# Mutating a nanobody against a DUF4242 domain-containing protein

The target is a DUF4242 domain-containing protein from Polyangiaceae.

Target sequence: MHIAFVVHVVKGLDPEELLSDETKRETQAVLMSMEDAAKMGFSASGVQVKPGQEACLIVVAKRDAPWIARALEQHDKVAGFQQVDVNIG

Starting nanobody, numbered sequentially along the chain: QLQLQESGPGLVKPSETLSLTCTVSGGSSSSAFLLLSWIRQPPGKGLEWIGHIFHGVNTNYNPSLENRVTISVDTSKNQFSLKLSSVTAADTAVYYCARANSISSRRLYYDYRGQGTLVTVSS

Predicted structure:
Amino acid sequence: MHIAFVVHVVKGLDPEELLSDETKRETQAVLMSMEDAAKMGFSASGVQVKPGQEACLIVVAKRDAPWIARALEQHDKVAGFQQVDVNIG
Amino acid sequence: QLQLQESGPGLVKPSETLSLTCTVSGGSSSSAFLLLSWIRQPPGKGLEWIGHIFHGVNTNYNPSLENRVTISVDTSKNQFSLKLSSVTAADTAVYYCARANSISSRRLYYDYRGQGTLVTVSS
Repeated sequence: MHIAFVVHVVKGLDPEELLSDETKRETQAVLMSMEDAAKMGFSASGVQVKPGQEACLIVVAKRDAPWIARALEQHDKVAGFQQVDVNIG
Repeated sequence: QLQLQESGPGLVKPSETLSLTCTVSGGSSSSAFLLLSWIRQPPGKGLEWIGHIFHGVNTNYNPSLENRVTISVDTSKNQFSLKLSSVTAADTAVYYCARANSISSRRLYYDYRGQGTLVTVSS
């Protein structure tokens, strides 16, 4: 089972910078901009982005979600995040 | 540790279908298949992205190849495959399967890649 995080970041941040190489290796998470996520069938509607911010998506196994959440809580360029279910049509 | 290994015939006749399989082992089981790609390197040239499959269902292909390419996954065998139809000598290349941490059509550097398998298209 996979889940996704919608992550609000400072504008211009490359999504790949959200997680350390160790975290990416251990979790096998996939990171993408919300623009790319929309191309994959994730809904961008309802995502409210404050001025100076962007949104990105991290897809990860549900068992690794606490690890991702801890990493995001400690990231100085993350303004906030929320967990959502993976819904790809 | 995640490992990828290509397998398939090394010689394919012109006009036939090139068929390769990648076996994925190690790593976290379900996430290893989250974003899987095929790339190739023709002799003396750079790497060319063929396509990927995301979350087992969403496929995207290089526009120059898309009418000839099919990528599919068989999670019960820990495998994903490439079929490239109607091959010519221009399809001679080393073929790699790869796993990446992000979705981008411009990303030609992958975190995990197989050793590659040479496929020669010749009469």

All structures and binding outcomes here are computed predictions rather than measurements.

## Trial 1: L35D

Scoring L35D suggests much poorer binding than that of the starting nanobody, the first template. In the binder's CDR1, L35 rests against target V30, a strand residue, and with aspartate there the complex cannot be modeled reliably. A likely reason is that a charged group must give up water to lie against valine and gains no polar partner in return. The template keeps leucine.

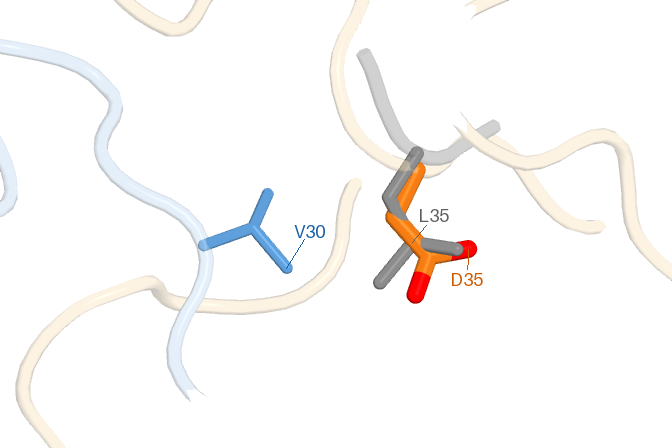
L35D near target V30, overlaid on the template's pose, with the old side chain gray, the new one orange and the target residue blue. The close-ups each come from a single predicted structure, whose polar contacts are dashed; the description keeps to bonds found in a majority of the models.

## Trial 2: F54M and Y112S

After F54M and Y112S, the modeled interface is plausibly less stable. F54 in CDR2 lies among the nonpolar target residues V30, M32, M40, F42 and I88, while Y112 in CDR3 only grazes target R25 and Q28. The variant has no dependable pose. Losing either aromatic ring could be responsible, and neither mutation is kept.

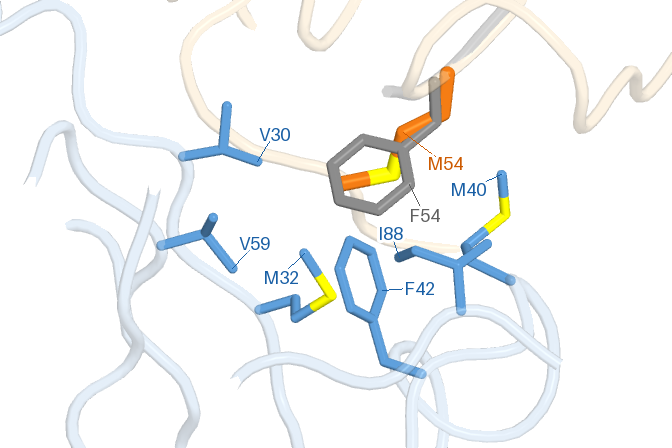
F54M among target V30, M32, M40, F42, V59 and I88.

## Trial 3: H55D and N101T

With H55D and N101T, affinity is estimated to be lower than the template's. H55 in CDR2 contacts target V86 and I88. N101 in CDR3 touches target K24 and hydrogen-bonds to the backbone of target A29 and L31. The variant's placement is uncertain. Aspartate may be ill suited to nonpolar neighbors, or threonine's branch may disturb the backbone pairing. Both are discarded.

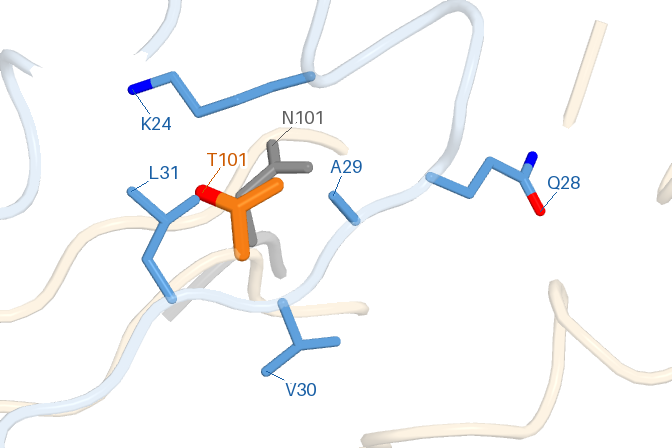
N101T with target K24, Q28, A29, V30 and L31.

## Trial 4: R99G and R107K

Applied together, R99G and R107K are predicted to be highly detrimental to binding. In CDR3, R99 hydrogen-bonds to the side chain and backbone of target Q28, and binder R107 forms a salt bridge with target E16. No convincing complex emerges for the variant. Lysine preserves the charge whereas glycine removes the whole side chain, but their effects are not separated here. Both arginines stay.

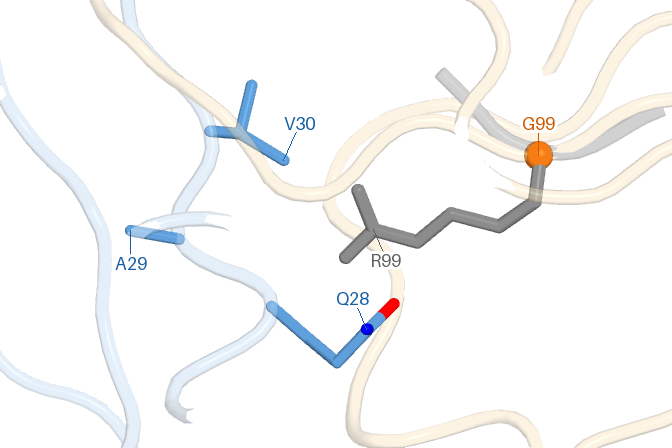
R99G overlaid on the template's pose, near target Q28, A29 and V30.

## Trial 5: N101E and S102I

Combining N101E and S102I is likely a major setback. In CDR3, N101 pairs with the target backbone at L31, and binder S102 hydrogen-bonds to the helical target residue E16. The variant cannot be placed with confidence. Isoleucine has no hydroxyl to offer, and the new glutamate might be repelled by the target's. The template is unchanged.

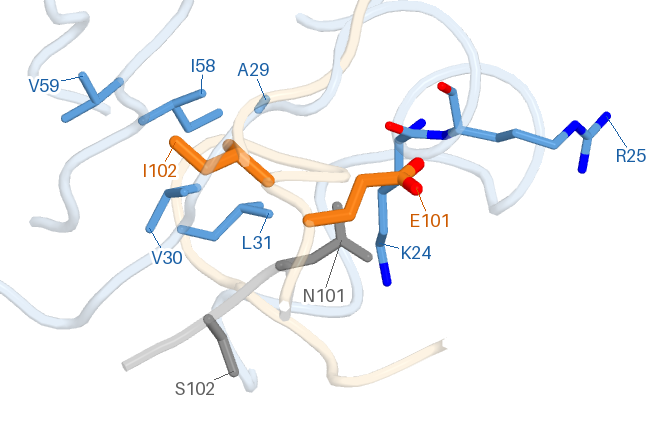
N101E and S102I overlaid on the template's pose, near target K24, R25, A29, V30 and L31.

## Trial 6: N58I and I103V

According to the structural model, N58I with I103V increases binding. In CDR2, N58 touches only target M40, whereas isoleucine also reaches target I88. In CDR3, V103 keeps the backbone bond to target L31 and the contacts with target M32 and M40, but exchanges target V30 for D36. Binder H52 also comes to rest on target M40. Better nonpolar packing may explain the gain, though neither mutation can be credited alone. Both enter the template.

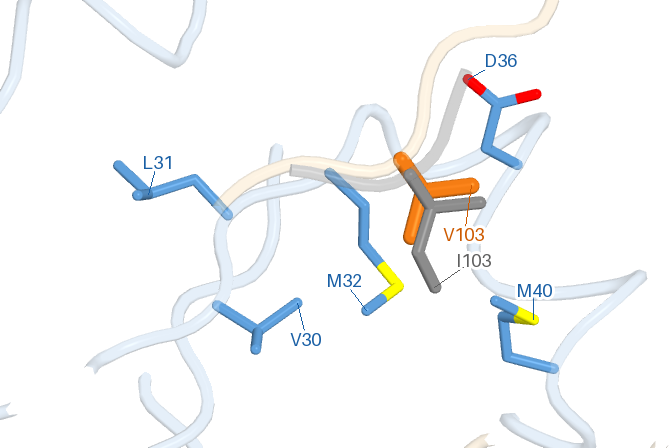
I103V with target V30, L31, M32, D36 and M40.

## Trial 7: A32Y and L35Y

Evaluating A32Y with L35Y suggests far poorer binding. In the template's CDR1, the A32 backbone hydrogen-bonds to target Q28, and binder L35 meets target V30. The variant lacks a reliable pose, perhaps because there is too little room for one or both tyrosine rings. Neither is retained.

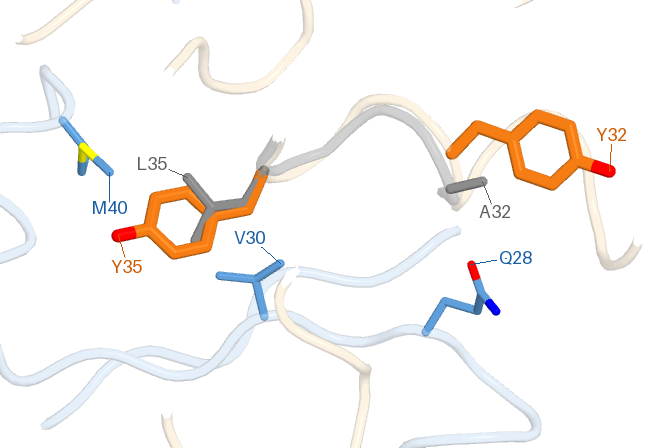
A32Y and L35Y overlaid on the template's pose, near target Q28, V30 and M40.

## Trial 8: H55L

The predicted interface after H55L is plausibly more stable. In the current template, this CDR2 histidine contacts only target I88, whereas leucine reaches target F42, V59 and I88. An aliphatic side chain probably suits this oily patch better than a polar ring does.

Other contacts adjust. Binder L2 and S28 meet target Q28, and S28 bonds to the backbone of target E26. Binder F54 leaves target V59, and binder I58 leaves target M40 and I88. L55 joins the template.

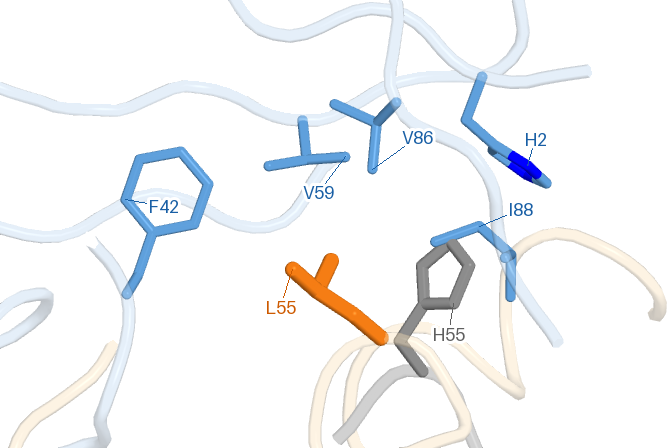
H55L with target H2, F42, V59, V86 and I88.

## Trial 9: N60Y

The N60Y variant's affinity is estimated to be far below the template's. N60 in CDR2 lies against target M40 and hydrogen-bonds to its backbone, while tyrosine hardly touches it. Contacts with target Q28 and E16 also diminish. The short amide seems to place a hydrogen-bonding group where the longer tyrosine cannot, and N60 stays.

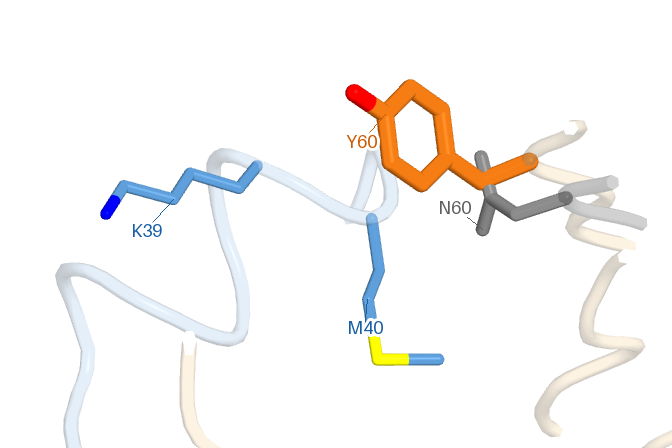
N60Y beside target K39 and M40.

## Trial 10: S31F and L55I

In this binder, S31F with L55I is predicted to be very harmful to binding. S31 in CDR1 hydrogen-bonds to target H2, and binder L55 covers target F42, V59 and I88. The new contacts are uncertain. Phenylalanine cannot supply serine's bond, and isoleucine, branching closer to the backbone, may fit differently from leucine. The pair is dropped.

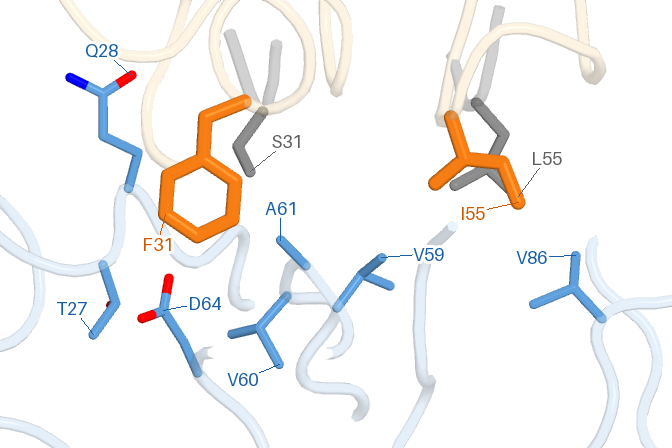
S31F and L55I near target T27, Q28, V59, A61 and V86.

## Trial 11: S30T and S102N

S30T with S102N is likely a large step backward. S30 in CDR1 only skims target H2 and R63, whereas threonine hydrogen-bonds to H2 and contacts target V59. In CDR3, however, N102 loses serine's hold on target E16 and L31. The binder shifts, gaining contacts at target M40 and F42 and losing some at target E26 and Q28. The gains apparently fail to offset the losses, and the template stands.

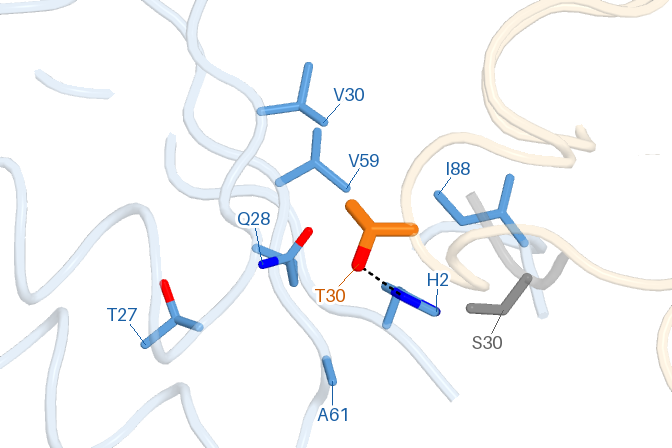
S30T near target H2, Q28 and V59, with the template overlaid on the variant's pose.

## Trial 12: S104G and Y112F

In the structural model, S104G with Y112F sharply decreases binding. Within CDR3, S104 brushes target D36, and binder Y112 by now leans on target Q28 and hydrogen-bonds to it. The variant has no trustworthy pose. Either the missing tyrosine hydroxyl or a loop loosened by glycine could be the cause. Neither mutation is carried forward.

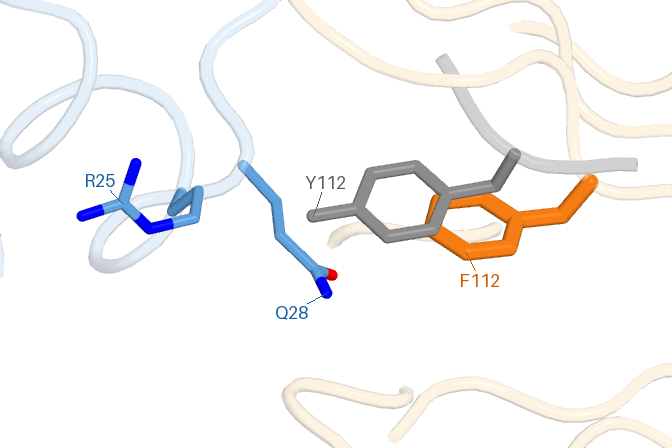
Y112F beside target R25 and Q28.

## Trial 13: G56A and R106G

Scoring G56A with R106G suggests much better binding. In CDR2, G56 grazes target I88, and alanine adds only a faint touch on target G89. In CDR3, R106 has no lasting contact, but after mutation the backbones of G106 and S105 both hydrogen-bond to the helical target residue D36. Binder V103 also meets D36 and binder L35 reaches target M40, while binder L2 and S28 lose their contacts.

Glycine may let the loop bend so that its backbone faces the aspartate, although a contribution from alanine cannot be excluded. Both mutations enter the template.

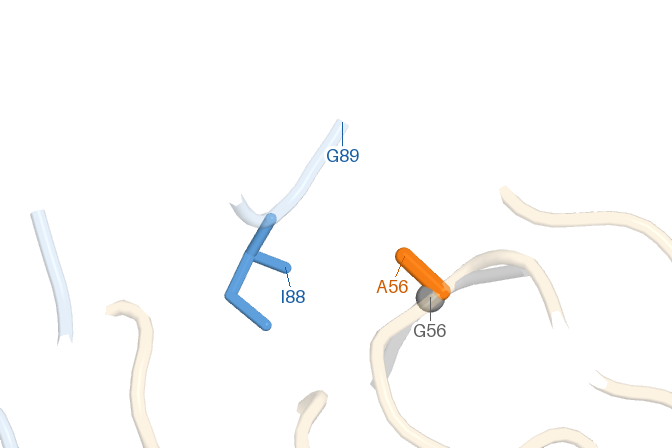
G56A beside target I88 and G89.

## Trial 14: I58N

After I58N, the computed interface is plausibly as stable as before. Either CDR2 residue touches target G41, although binder N60 loses its bond to the backbone of target M40 in the variant. Isoleucine thus seems dispensable here, which does not settle its role in trial 6, where it had different neighbors. The template keeps I58.

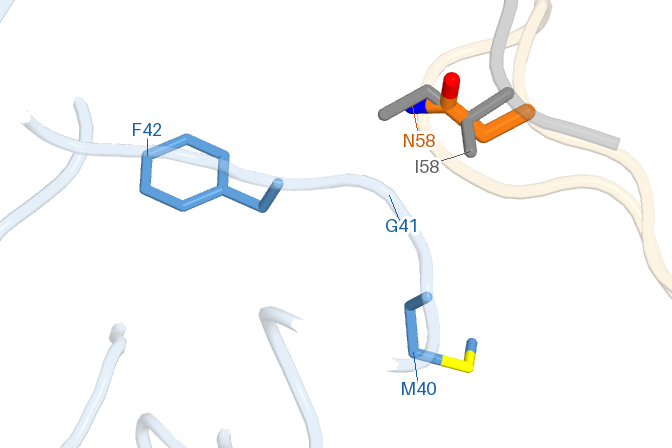
I58N with target M40, G41 and F42.

## Trial 15: A100I and S105Y

With A100I and S105Y, estimated affinity remains close to the template's. In CDR3, position 100 only skims target V30 before and after. Binder position 105 still bonds to target D36 through its backbone, which may explain why a different side chain is tolerated. Binder S104 gains a hydrogen bond to target D14, while binder L55 leaves target V59. Neither mutation is adopted.

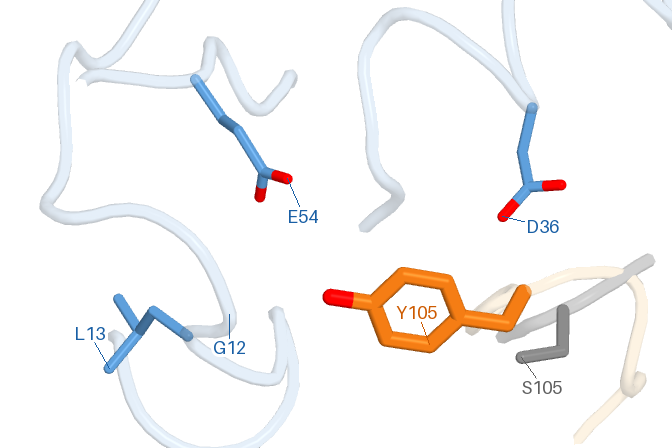
S105Y with target G12, L13, D36 and E54.

## Trial 16: L35V

Applied to the template, L35V is predicted to be strongly detrimental to binding. This CDR1 leucine now spans target V30 and M40, and valine yields no credible pose. Since valine is nonpolar but shorter, the site appears to need reach as well as hydrophobicity. Leucine stays.

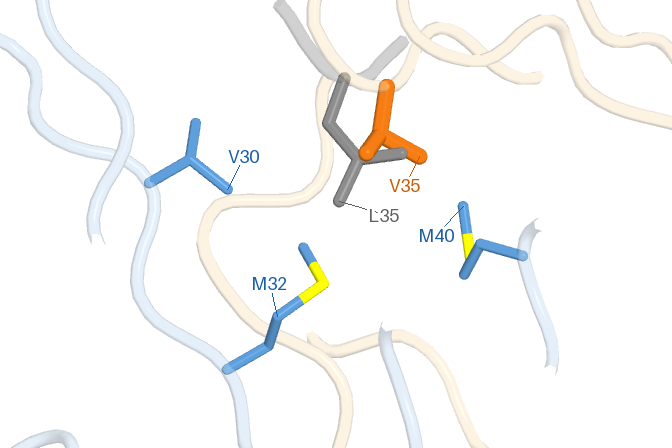
L35V with target V30, M32 and M40.

## Trial 17: R99Y

R99Y is likely a severe setback. R99 in CDR3 lies along target Q28 and bonds to its backbone, whereas the tyrosine variant cannot be positioned reliably. Together with trial 4, this suggests a need for a long, flexible hydrogen-bond donor. Arginine is retained.

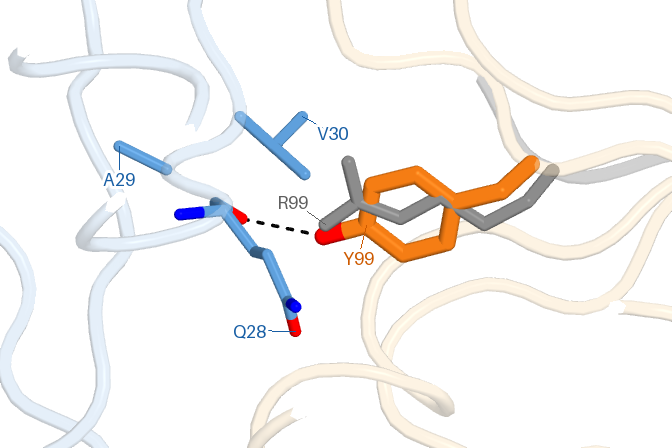
R99Y with target Q28, A29 and V30.

## Trial 18: F54L

According to the model, F54L leaves binding essentially unaffected. F54 in CDR2 contacts target M32, M40 and F42, while leucine keeps only M40. Binder S102 also loses target E16, but binder I58 gains target F42, perhaps in compensation. An aromatic ring therefore seems optional here, though the template keeps it.

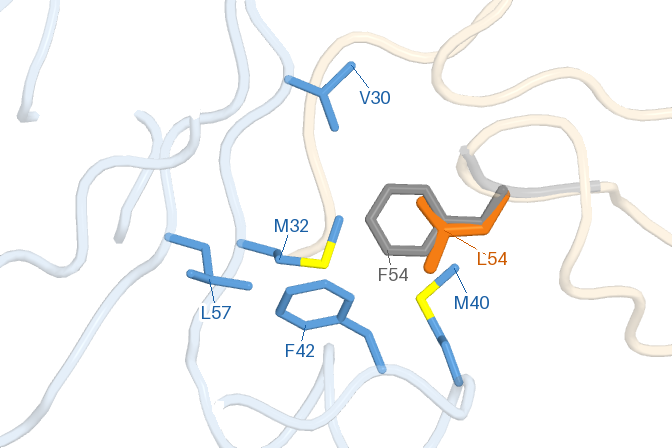
F54L with target V30, M32, M40, F42 and L57.

## Trial 19: A32L and N101V

Assessing A32L with N101V suggests much weaker predicted binding. In CDR1, leucine reaches target Q28, where alanine now has no persistent contact. In CDR3, V101 preserves asparagine's backbone bond to target L31. These contacts do not explain the decline. Neither mutation is kept.

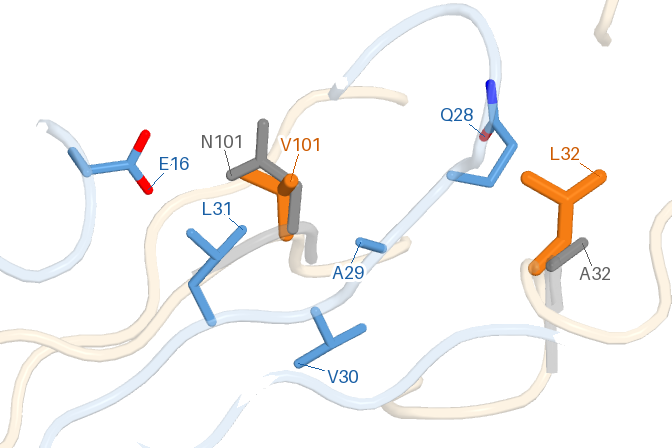
A32L and N101V with target E16, Q28, A29, V30 and L31.

## The resulting design

The best design carries H55L, G56A, N58I, I103V and R106G. Its interface is modeled with confidence, and it is predicted to bind far better than the starting nanobody.

Final sequence: QLQLQESGPGLVKPSETLSLTCTVSGGSSSSAFLLLSWIRQPPGKGLEWIGHIFLAVITNYNPSLENRVTISVDTSKNQFSLKLSSVTAADTAVYYCARANSVSSGRLYYDYRGQGTLVTVSS

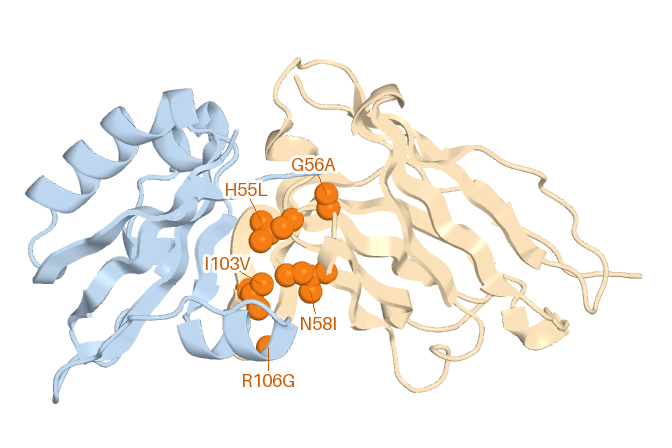
The final complex, with the target pale blue, the binder pale orange and side chains that differ from the start as orange spheres.

## What this target wants from a binder

The predictions favor nonpolar side chains over the target surface formed by V30, M32, M40, F42, V59, V86 and I88. Binder L34, L35, F54, L55 and V103 cover it. The evidence is clearest for leucine at positions 35 and 55, while position 54 accepts phenylalanine or leucine.

Around this patch, the favored designs offer hydrogen bonds: binder S31 to target H2, binder N60 to target M40, binder R99 to target Q28, and binder S102 to target E16. Single mutations support asparagine at 60 and arginine at 99, whereas the serines are changed only in pairs of mutations. The CDR3 backbone adds bonds from N101 to target L31 and from binder S105 and G106 to target D36. The largest predicted gain pairs that glycine with alanine at binder position 56.

The predictions argue against charging or shortening binder L35, placing tyrosine at 60 or 99, and stripping hydroxyls from the contacting serines. Every variant that alters binder N101 also fares worse, though always with a second mutation. Binder positions 58, 100 and 105 tolerate the substitutions tried in the final template and appear to offer more freedom.